# Questions at the interface of a nanobody and an Rrf2 regulator

The target is an Rrf2 family transcriptional regulator from Bacteroidota: MLTKTSEYALRSIVYVAMQAAEGKKIGIKEIAKELELPLHFIGKILQDLVRKGIIASIKGPNGGFYLSRPASEITIMEVVRVIDGVEAFKRCGLGLKHCSDTHPCPLHHDFKKYRDGLATLFSTKTIRDLVQDIQNGHAFIRNRPETAAMSFMISPDIDKLPDENF

The starting nanobody, numbered sequentially rather than by an antibody scheme: QVQLVETGGGLVQPGGSLRLSCTASGFTFSFYPMHWVRQAPGKGLEWLSGISGNGNNTFYADSVKGRFTISRDNAKNTLYLQMNSLQPDDTAVYFCAKPKSIFSPSGTFYWGQGTQVTVSS

In silico complex, binder last:
Amino acid sequence: MLTKTSEYALRSIVYVAMQAAEGKKIGIKEIAKELELPLHFIGKILQDLVRKGIIASIKGPNGGFYLSRPASEITIMEVVRVIDGVEAFKRCGLGLKHCSDTHPCPLHHDFKKYRDGLATLFSTKTIRDLVQDIQNGHAFIRNRPETAAMSFMISPDIDKLPDENF
Amino acid sequence: QVQLVETGGGLVQPGGSLRLSCTASGFTFSFYPMHWVRQAPGKGLEWLSGISGNGNNTFYADSVKGRFTISRDNAKNTLYLQMNSLQPDDTAVYFCAKPKSIFSPSGTFYWGQGTQVTVSS
Repeated sequence: MLTKTSEYALRSIVYVAMQAAEGKKIGIKEIAKELELPLHFIGKILQDLVRKGIIASIKGPNGGFYLSRPASEITIMEVVRVIDGVEAFKRCGLGLKHCSDTHPCPLHHDFKKYRDGLATLFSTKTIRDLVQDIQNGHAFIRNRPETAAMSFMISPDIDKLPDENF
Repeated sequence: QVQLVETGGGLVQPGGSLRLSCTASGFTFSFYPMHWVRQAPGKGLEWLSGISGNGNNTFYADSVKGRFTISRDNAKNTLYLQMNSLQPDDTAVYFCAKPKSIFSPSGTFYWGQGTQVTVSS
């Protein structure tokens, strides 16, 4: 249901909100580093969020991004609608242009139940809720370091990172 | 640039105690869950413990539950592991670990050079 653009927008807003709790504005480079994406791609997403009033920016060396409203007032649905538009929760499961209750496709009734449940979730969950789940460790504490993808930050990293072998 | 420096290892007799420290820099420490892992000679990595970014939730592997205590001081950017009732099979290099991103599901982590703990008579 979420596009990649909406996923990255949500992650960007959550990260900005976490910095706001520390009294900080955050620059595009830090957001790009955290999301592991090119600056150009993140820049476009952030410009859209600024234009739609979800975040604000201040230019200059001490500038950065910050939330334009409290994190508790920004729902996931508001962000998705800003990025993907209202059509994200009206589309047919088979992509038919005019699928509806009166002109159902074969998946219409089953897909509608799932879509409506997701729309309810997105309309009730806020950016503050996501930040709290992350900070309490409910979402990410289960990622355990059991892989060979780890690096040592005290020595040169490039010889020890697995992605050099590509 | 992310740096993690583990200290506090050493030689200790069976039944003894050690407190490990991990000093973090180059990132906002309080945002990230942190972990302790170890690697015994000739063996793979073993996850020991994890702590949430705000410190309110802790988790332990069964092998260390009741003997080890993880904690953090976000004002000092420092992660701790209190190890009690140490036994010879606790001998290993101990690492603190930071996830690469708060959003990464892949299990990619940064860690330091580690600190040696040797439990021997």

Every structure and change in binding described here is a computed prediction, not a measurement.

## The CDR2 turn and the CDR3 salt bridge

Problem: Is the G53P+T108S variant expected to bind the target worse?

Solution: No, better, and it becomes the current lead. Gly53 only grazes target Gln135, whereas proline rests against both Ile134 and Gln135 and may stiffen the turn. In CDR3, Ser108 gives up threonine's contact with target Ala149, and Lys100 loosens from target Glu36. Proline is the likelier contributor, but the substitutions arrive together.

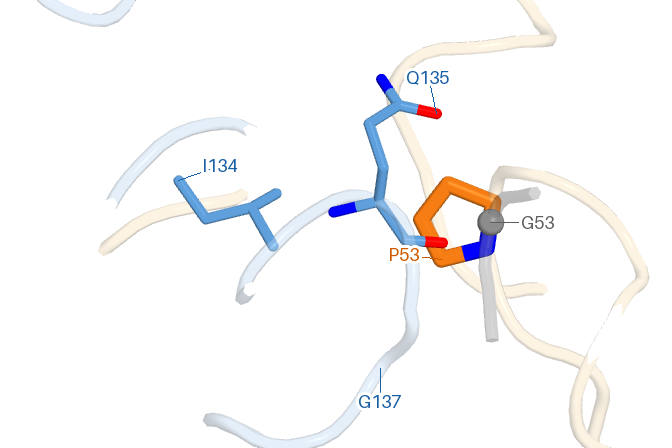
G53P beside target Ile134, Gln135 and Gly137, with the old side chain gray, the new one orange and target residues blue. In every panel, a dashed line is a polar contact in that particular model; a bond that most other predictions lack is treated as absent in the text.

Problem: Would P33M+K100R be a step backward for this binder?

Solution: No, a predicted step forward, and both substitutions are kept. In CDR1, Met33 reaches target Phe140, where proline has no steady partner. Arg100 turns lysine's marginal contact with target Glu36 into packing and a salt bridge. The pose shifts, also bringing binder Trp47 and Phe59 against target Phe140, so neither substitution can claim the gain alone.

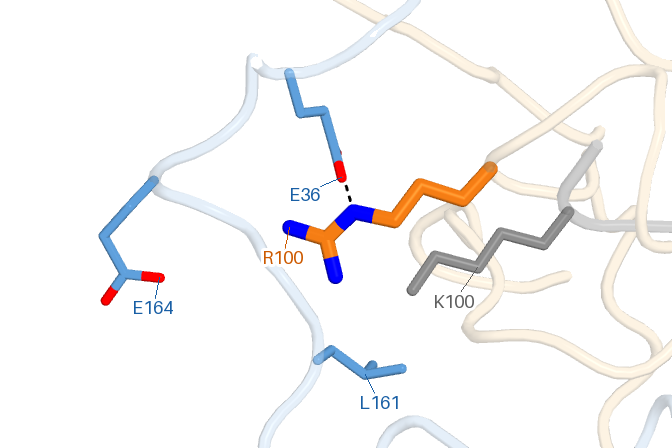
K100R with target Glu36, Leu161 and Glu164.

Problem: Would ordering P53N give us a better binder than the current lead?

Solution: No, a far worse one, by prediction. Asn53 keeps target Gln135 but loses Ile134, and as the binder moves, its Asn54 loses hydrogen bonds to the Gln135 backbone. A polar amide is probably a poor replacement for a rigid, nonpolar ring here.

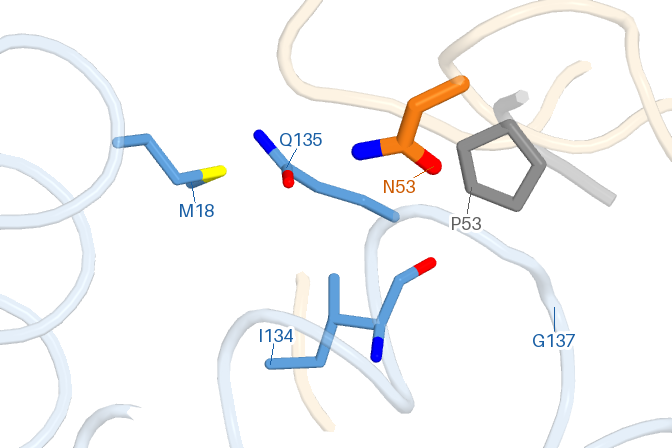
P53N with target Met18, Ile134 and Gln135.

Problem: Does T28N impair binding to the target?

Solution: No, predicted binding stays about level, and the lead is unchanged. In CDR1, threonine's light touch on target Gln19 gives way to hydrogen bonds with Tyr15 and Glu30. Such bonds may only repay the cost of taking polar groups out of water.

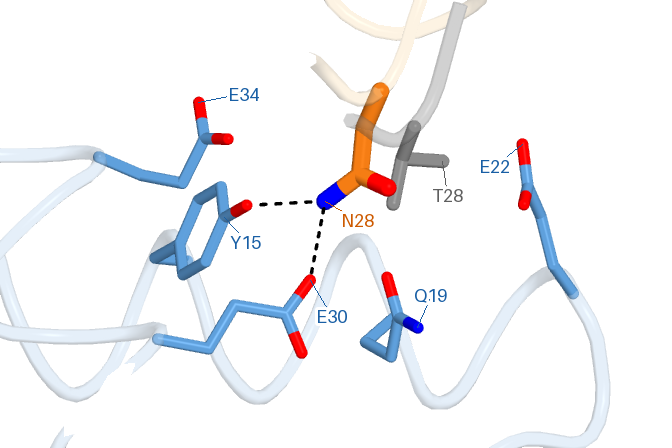
T28N with target Tyr15, Gln19 and Glu30.

Problem: Is binding impaired by R100A+F109Y?

Solution: Yes, it is predicted to be. Alanine cannot maintain the salt bridge to target Glu36. Phe109 lies against target Phe152 and Met153 and shares a backbone hydrogen bond with Ser155, while tyrosine merely skims them. Either CDR3 loss could be responsible.

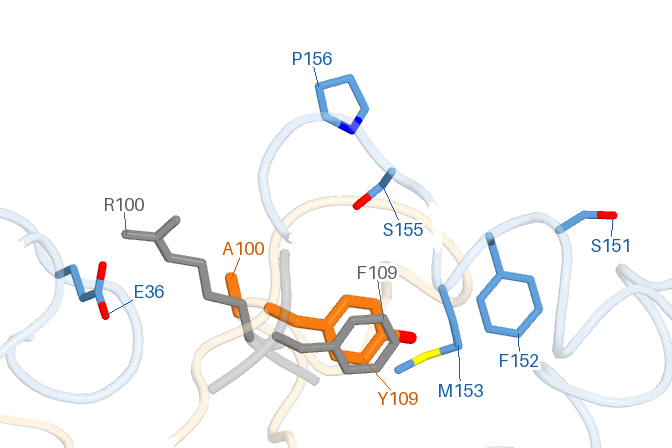
R100A+F109Y with target Glu36, Phe152, Met153 and Ser155.

Problem: Is the P53G+R100K variant, which restores two starting residues, expected to bind worse?

Solution: Yes, worse. Gly53 makes a backbone hydrogen bond with target Gln135 but lacks proline's packing on Ile134. Lys100 still pairs with target Glu36, though its packing moves to Met153. Keeping that charge pair is apparently not enough to preserve the lead's advantage.

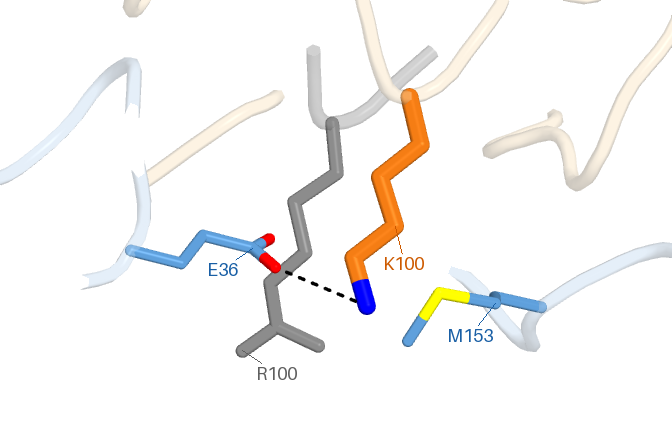
R100K with target Glu36 and Met153.

Problem: Would R100S be a step backward?

Solution: Yes, modelled binding worsens. Short, neutral serine loses both packing and the salt bridge with target Glu36 and finds no other steady partner. This lone substitution gives the cleanest evidence that Arg100 contributes.

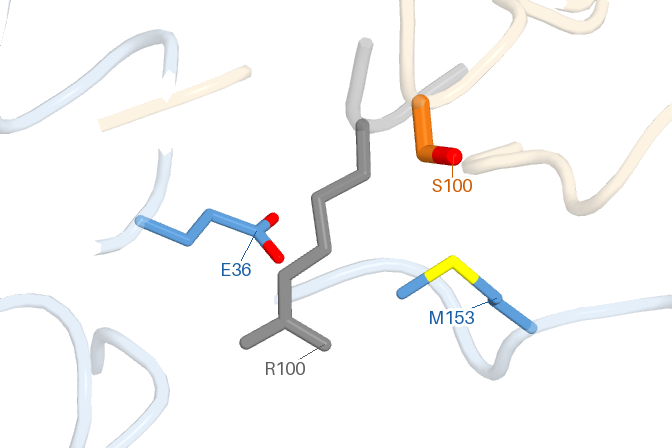
R100S with target Glu36 and Met153.

Problem: Would ordering P53F give us a better binder?

Solution: No, it is predicted to be far worse. No reliable bound arrangement emerges, so there are no new contacts to read. Phenylalanine may be too bulky for proline's place against target Ile134 and Gln135, and it cannot constrain the backbone as proline does.

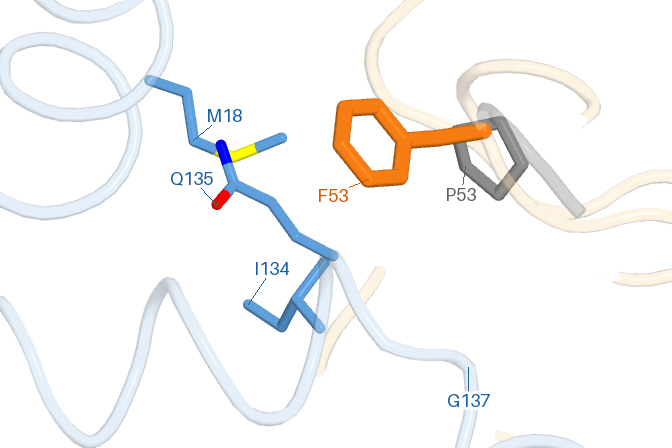
P53F with target Met18, Ile134 and Gln135.

## Around the target's Gln135 to Ile141 stretch

Problem: Does S30T+N54R impair binding?

Solution: No, computed binding is left about the same, and the lead stands. Thr30 retains serine's hydrogen bond to target Glu22. Arg54, like asparagine, bonds backbone to backbone with target Gln135 and also bonds to Asn136, which may explain the tolerance.

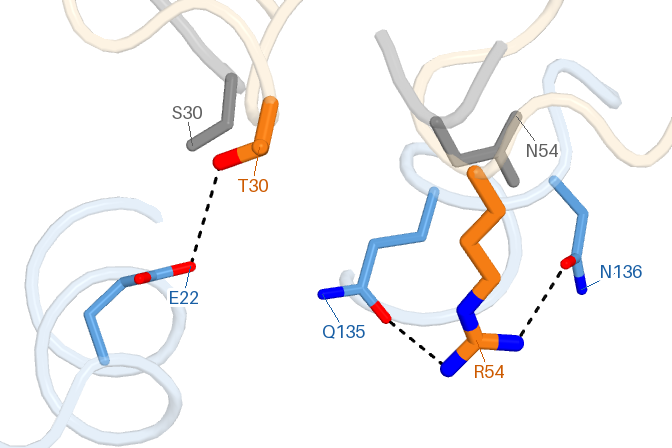
S30T+N54R with target Glu22, Gln135 and Asn136.

Problem: Is binding impaired by P105Y?

Solution: Yes, in the prediction. Pro105 has no steady target contact in the current lead, while tyrosine settles against target Ala139 and Phe140. Added contact does not explain a decline; perhaps proline helps shape CDR3.

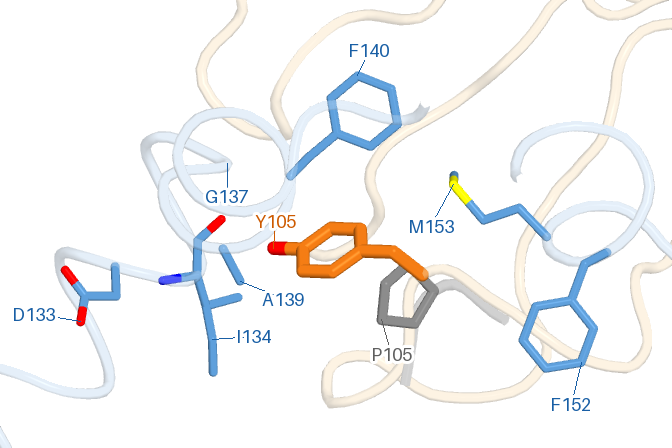
P105Y with target Ile134, Ala139 and Phe140.

Problem: Is the P105G variant expected to bind worse?

Solution: Yes, worse. Neither proline nor glycine holds on to the target here. With both a large and a tiny replacement faring poorly, the likely common cause is loss of proline's backbone restraint.

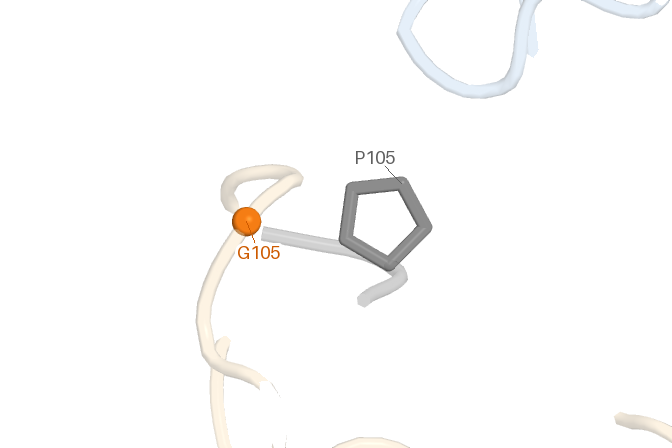
P105G, with the old binder laid onto the new pose and no target residue near enough to draw.

Problem: Would S52L+N54D be a step backward?

Solution: Yes, a large one in predicted binding, with no dependable pose. In the lead, Ser52 sits against target Asn136, and Asn54 hydrogen bonds to Gln135 and Asn136. Leucine may crowd this turn, and aspartate cannot donate side-chain hydrogen bonds, but their effects are not separated.

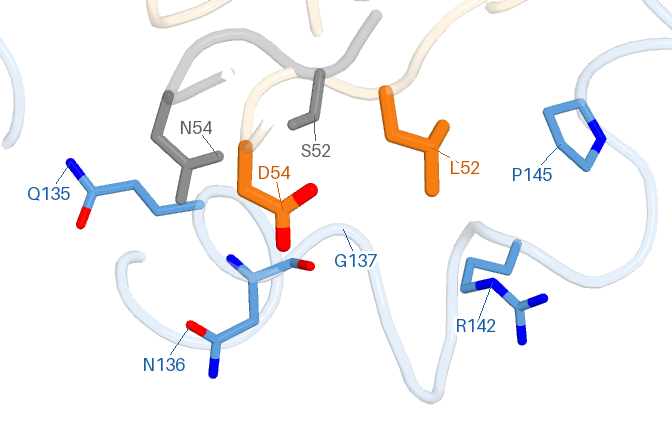
S52L+N54D with target Gln135, Asn136 and Gly137.

Problem: Would ordering N57V+S106G give us a better binder?

Solution: No, a worse one is predicted. Val57 loses asparagine's hydrogen bond to the target Asn136 backbone and its packing against Ile141. Binder position 106 only brushes the target before and after, though glycine could loosen CDR3. Either change may matter.

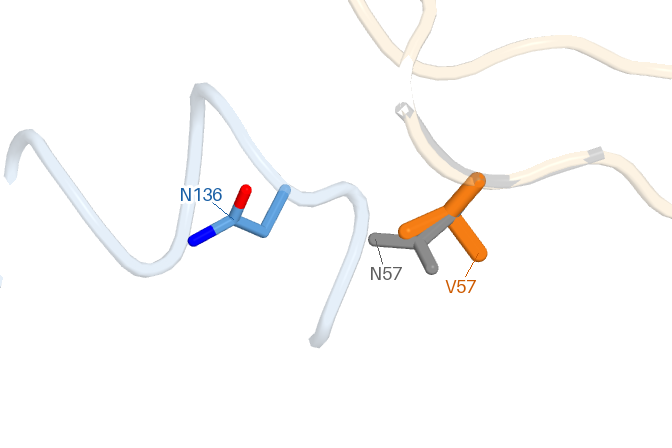
N57V beside target Asn136, with the old binder laid onto the new pose.

## CDR1 on the target helix, and the neighbouring loops

Problem: Does F31I impair binding?

Solution: No, it improves predicted binding and gives the new current lead. Isoleucine keeps phenylalanine's contacts with target Tyr15, Met18 and Gln19 but lets go of Glu22. The pose shifts, and binder Thr28 now hydrogen bonds to target Gln19 and lies against Gln19 and Glu22. The smaller, branched side chain may let CDR1 seat better on this helix.

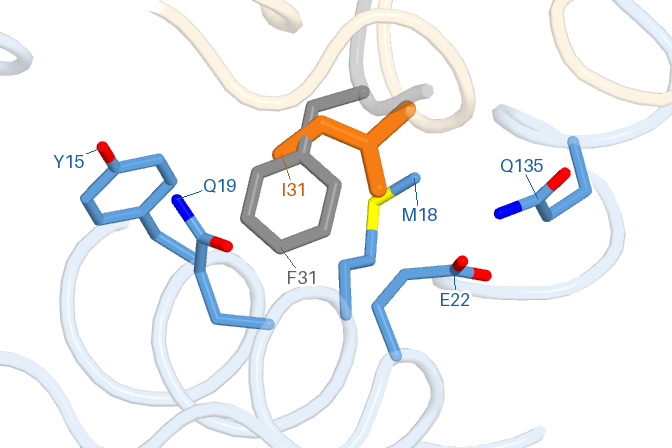
F31I with target Tyr15, Met18, Gln19 and Glu22.

Problem: Is binding impaired by T28H?

Solution: Yes, as modelled. Histidine keeps threonine's hydrogen bonds to target Gln19 and Lys24 and adds one to Glu30. However, it loses packing against target Glu22, and binder Ile31 comes away from target Gln19. Close fit seems to outweigh the extra bond.

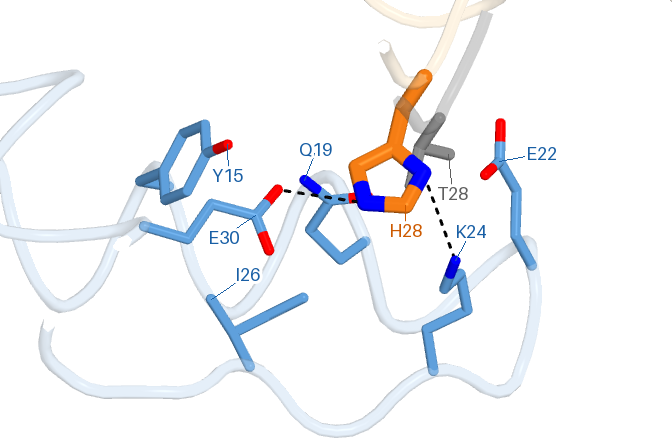
T28H with target Gln19, Glu22, Lys24 and Glu30.

Problem: Is the N54K+S106Q variant expected to bind worse?

Solution: No, about equally, and it is not carried forward. Lys54 preserves the backbone pairing with target Gln135 but sheds asparagine's other hydrogen bonds. Gln106 reaches target Phe140 and Ile141, whereas serine makes only glancing contacts. Gains and losses may cancel.

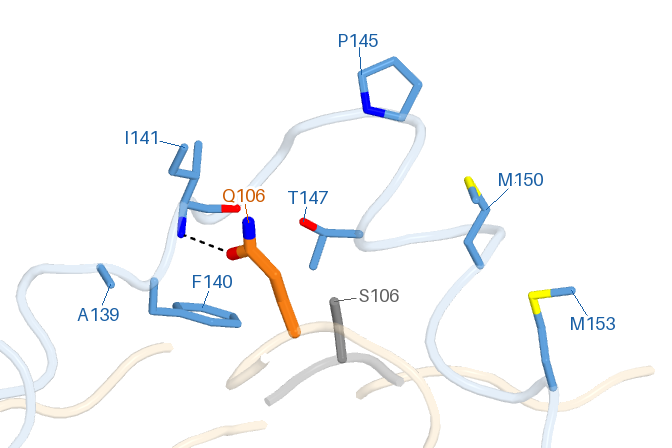
S106Q with target Phe140, Ile141, Pro145 and Met150.

Problem: Would I31V+R100K be a step backward?

Solution: Yes, predicted binding worsens. Val31 retains target Met18 but no longer reaches Tyr15 or Gln19, and Lys100 loses the salt bridge to target Glu36. Both substitutions look conservative, yet each shortens a side chain, and either could account for the decline.

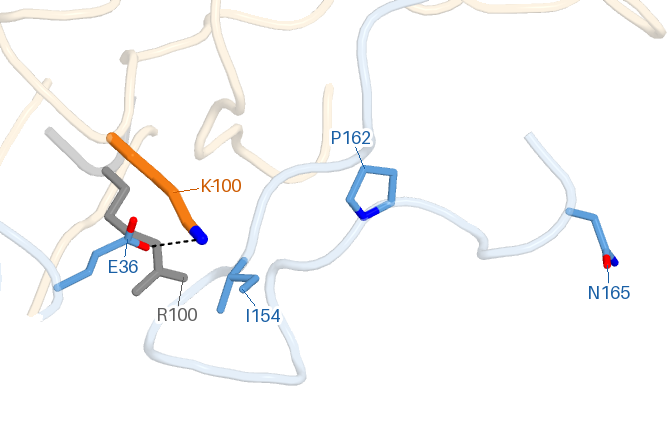
R100K with target Glu36, Ile154 and Pro162.

## The whole interface

The best design is F31I+P33M+G53P+K100R+T108S, predicted to bind far better than the start, with a confidently modelled interface: QVQLVETGGGLVQPGGSLRLSCTASGFTFSIYMMHWVRQAPGKGLEWLSGISPNGNNTFYADSVKGRFTISRDNAKNTLYLQMNSLQPDDTAVYFCAKPRSIFSPSGSFYWGQGTQVTVSS

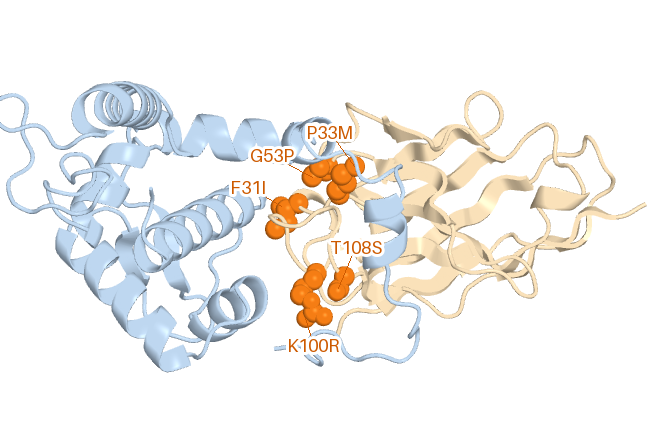
The final complex, with the target pale blue, the binder pale orange and side chains that differ from the start as orange spheres.

In CDR1, the predictions favor a medium-sized hydrophobic Ile31 against target Tyr15, Met18 and Gln19, with compact Thr28 rather than histidine nearby and a hydroxyl at position 30 for target Glu22. Binder Met33, His35, Trp47 and Phe59 gather around target Phe140, although none is tested alone. Binder Tyr32, Ser101 and Ile102 hydrogen bond to target Glu34, and binder Phe103 covers target Arg11, Val14 and Ile134; these positions are never varied.

In CDR2, they favor Pro53 against target Ile134 and Gln135, and strongly disfavor asparagine or phenylalanine in its place. Paired substitutions suggest keeping a small Ser52 and a hydrogen-bonding Asn57, while position 54 appears to accept arginine or lysine with its backbone pairing intact.

In CDR3, they favor the reach and positive charge of Arg100 opposite target Glu36, and proline at 105. They argue against shortening that arginine, replacing the proline at 53 or 105, or trading close packing for an extra hydrogen bond.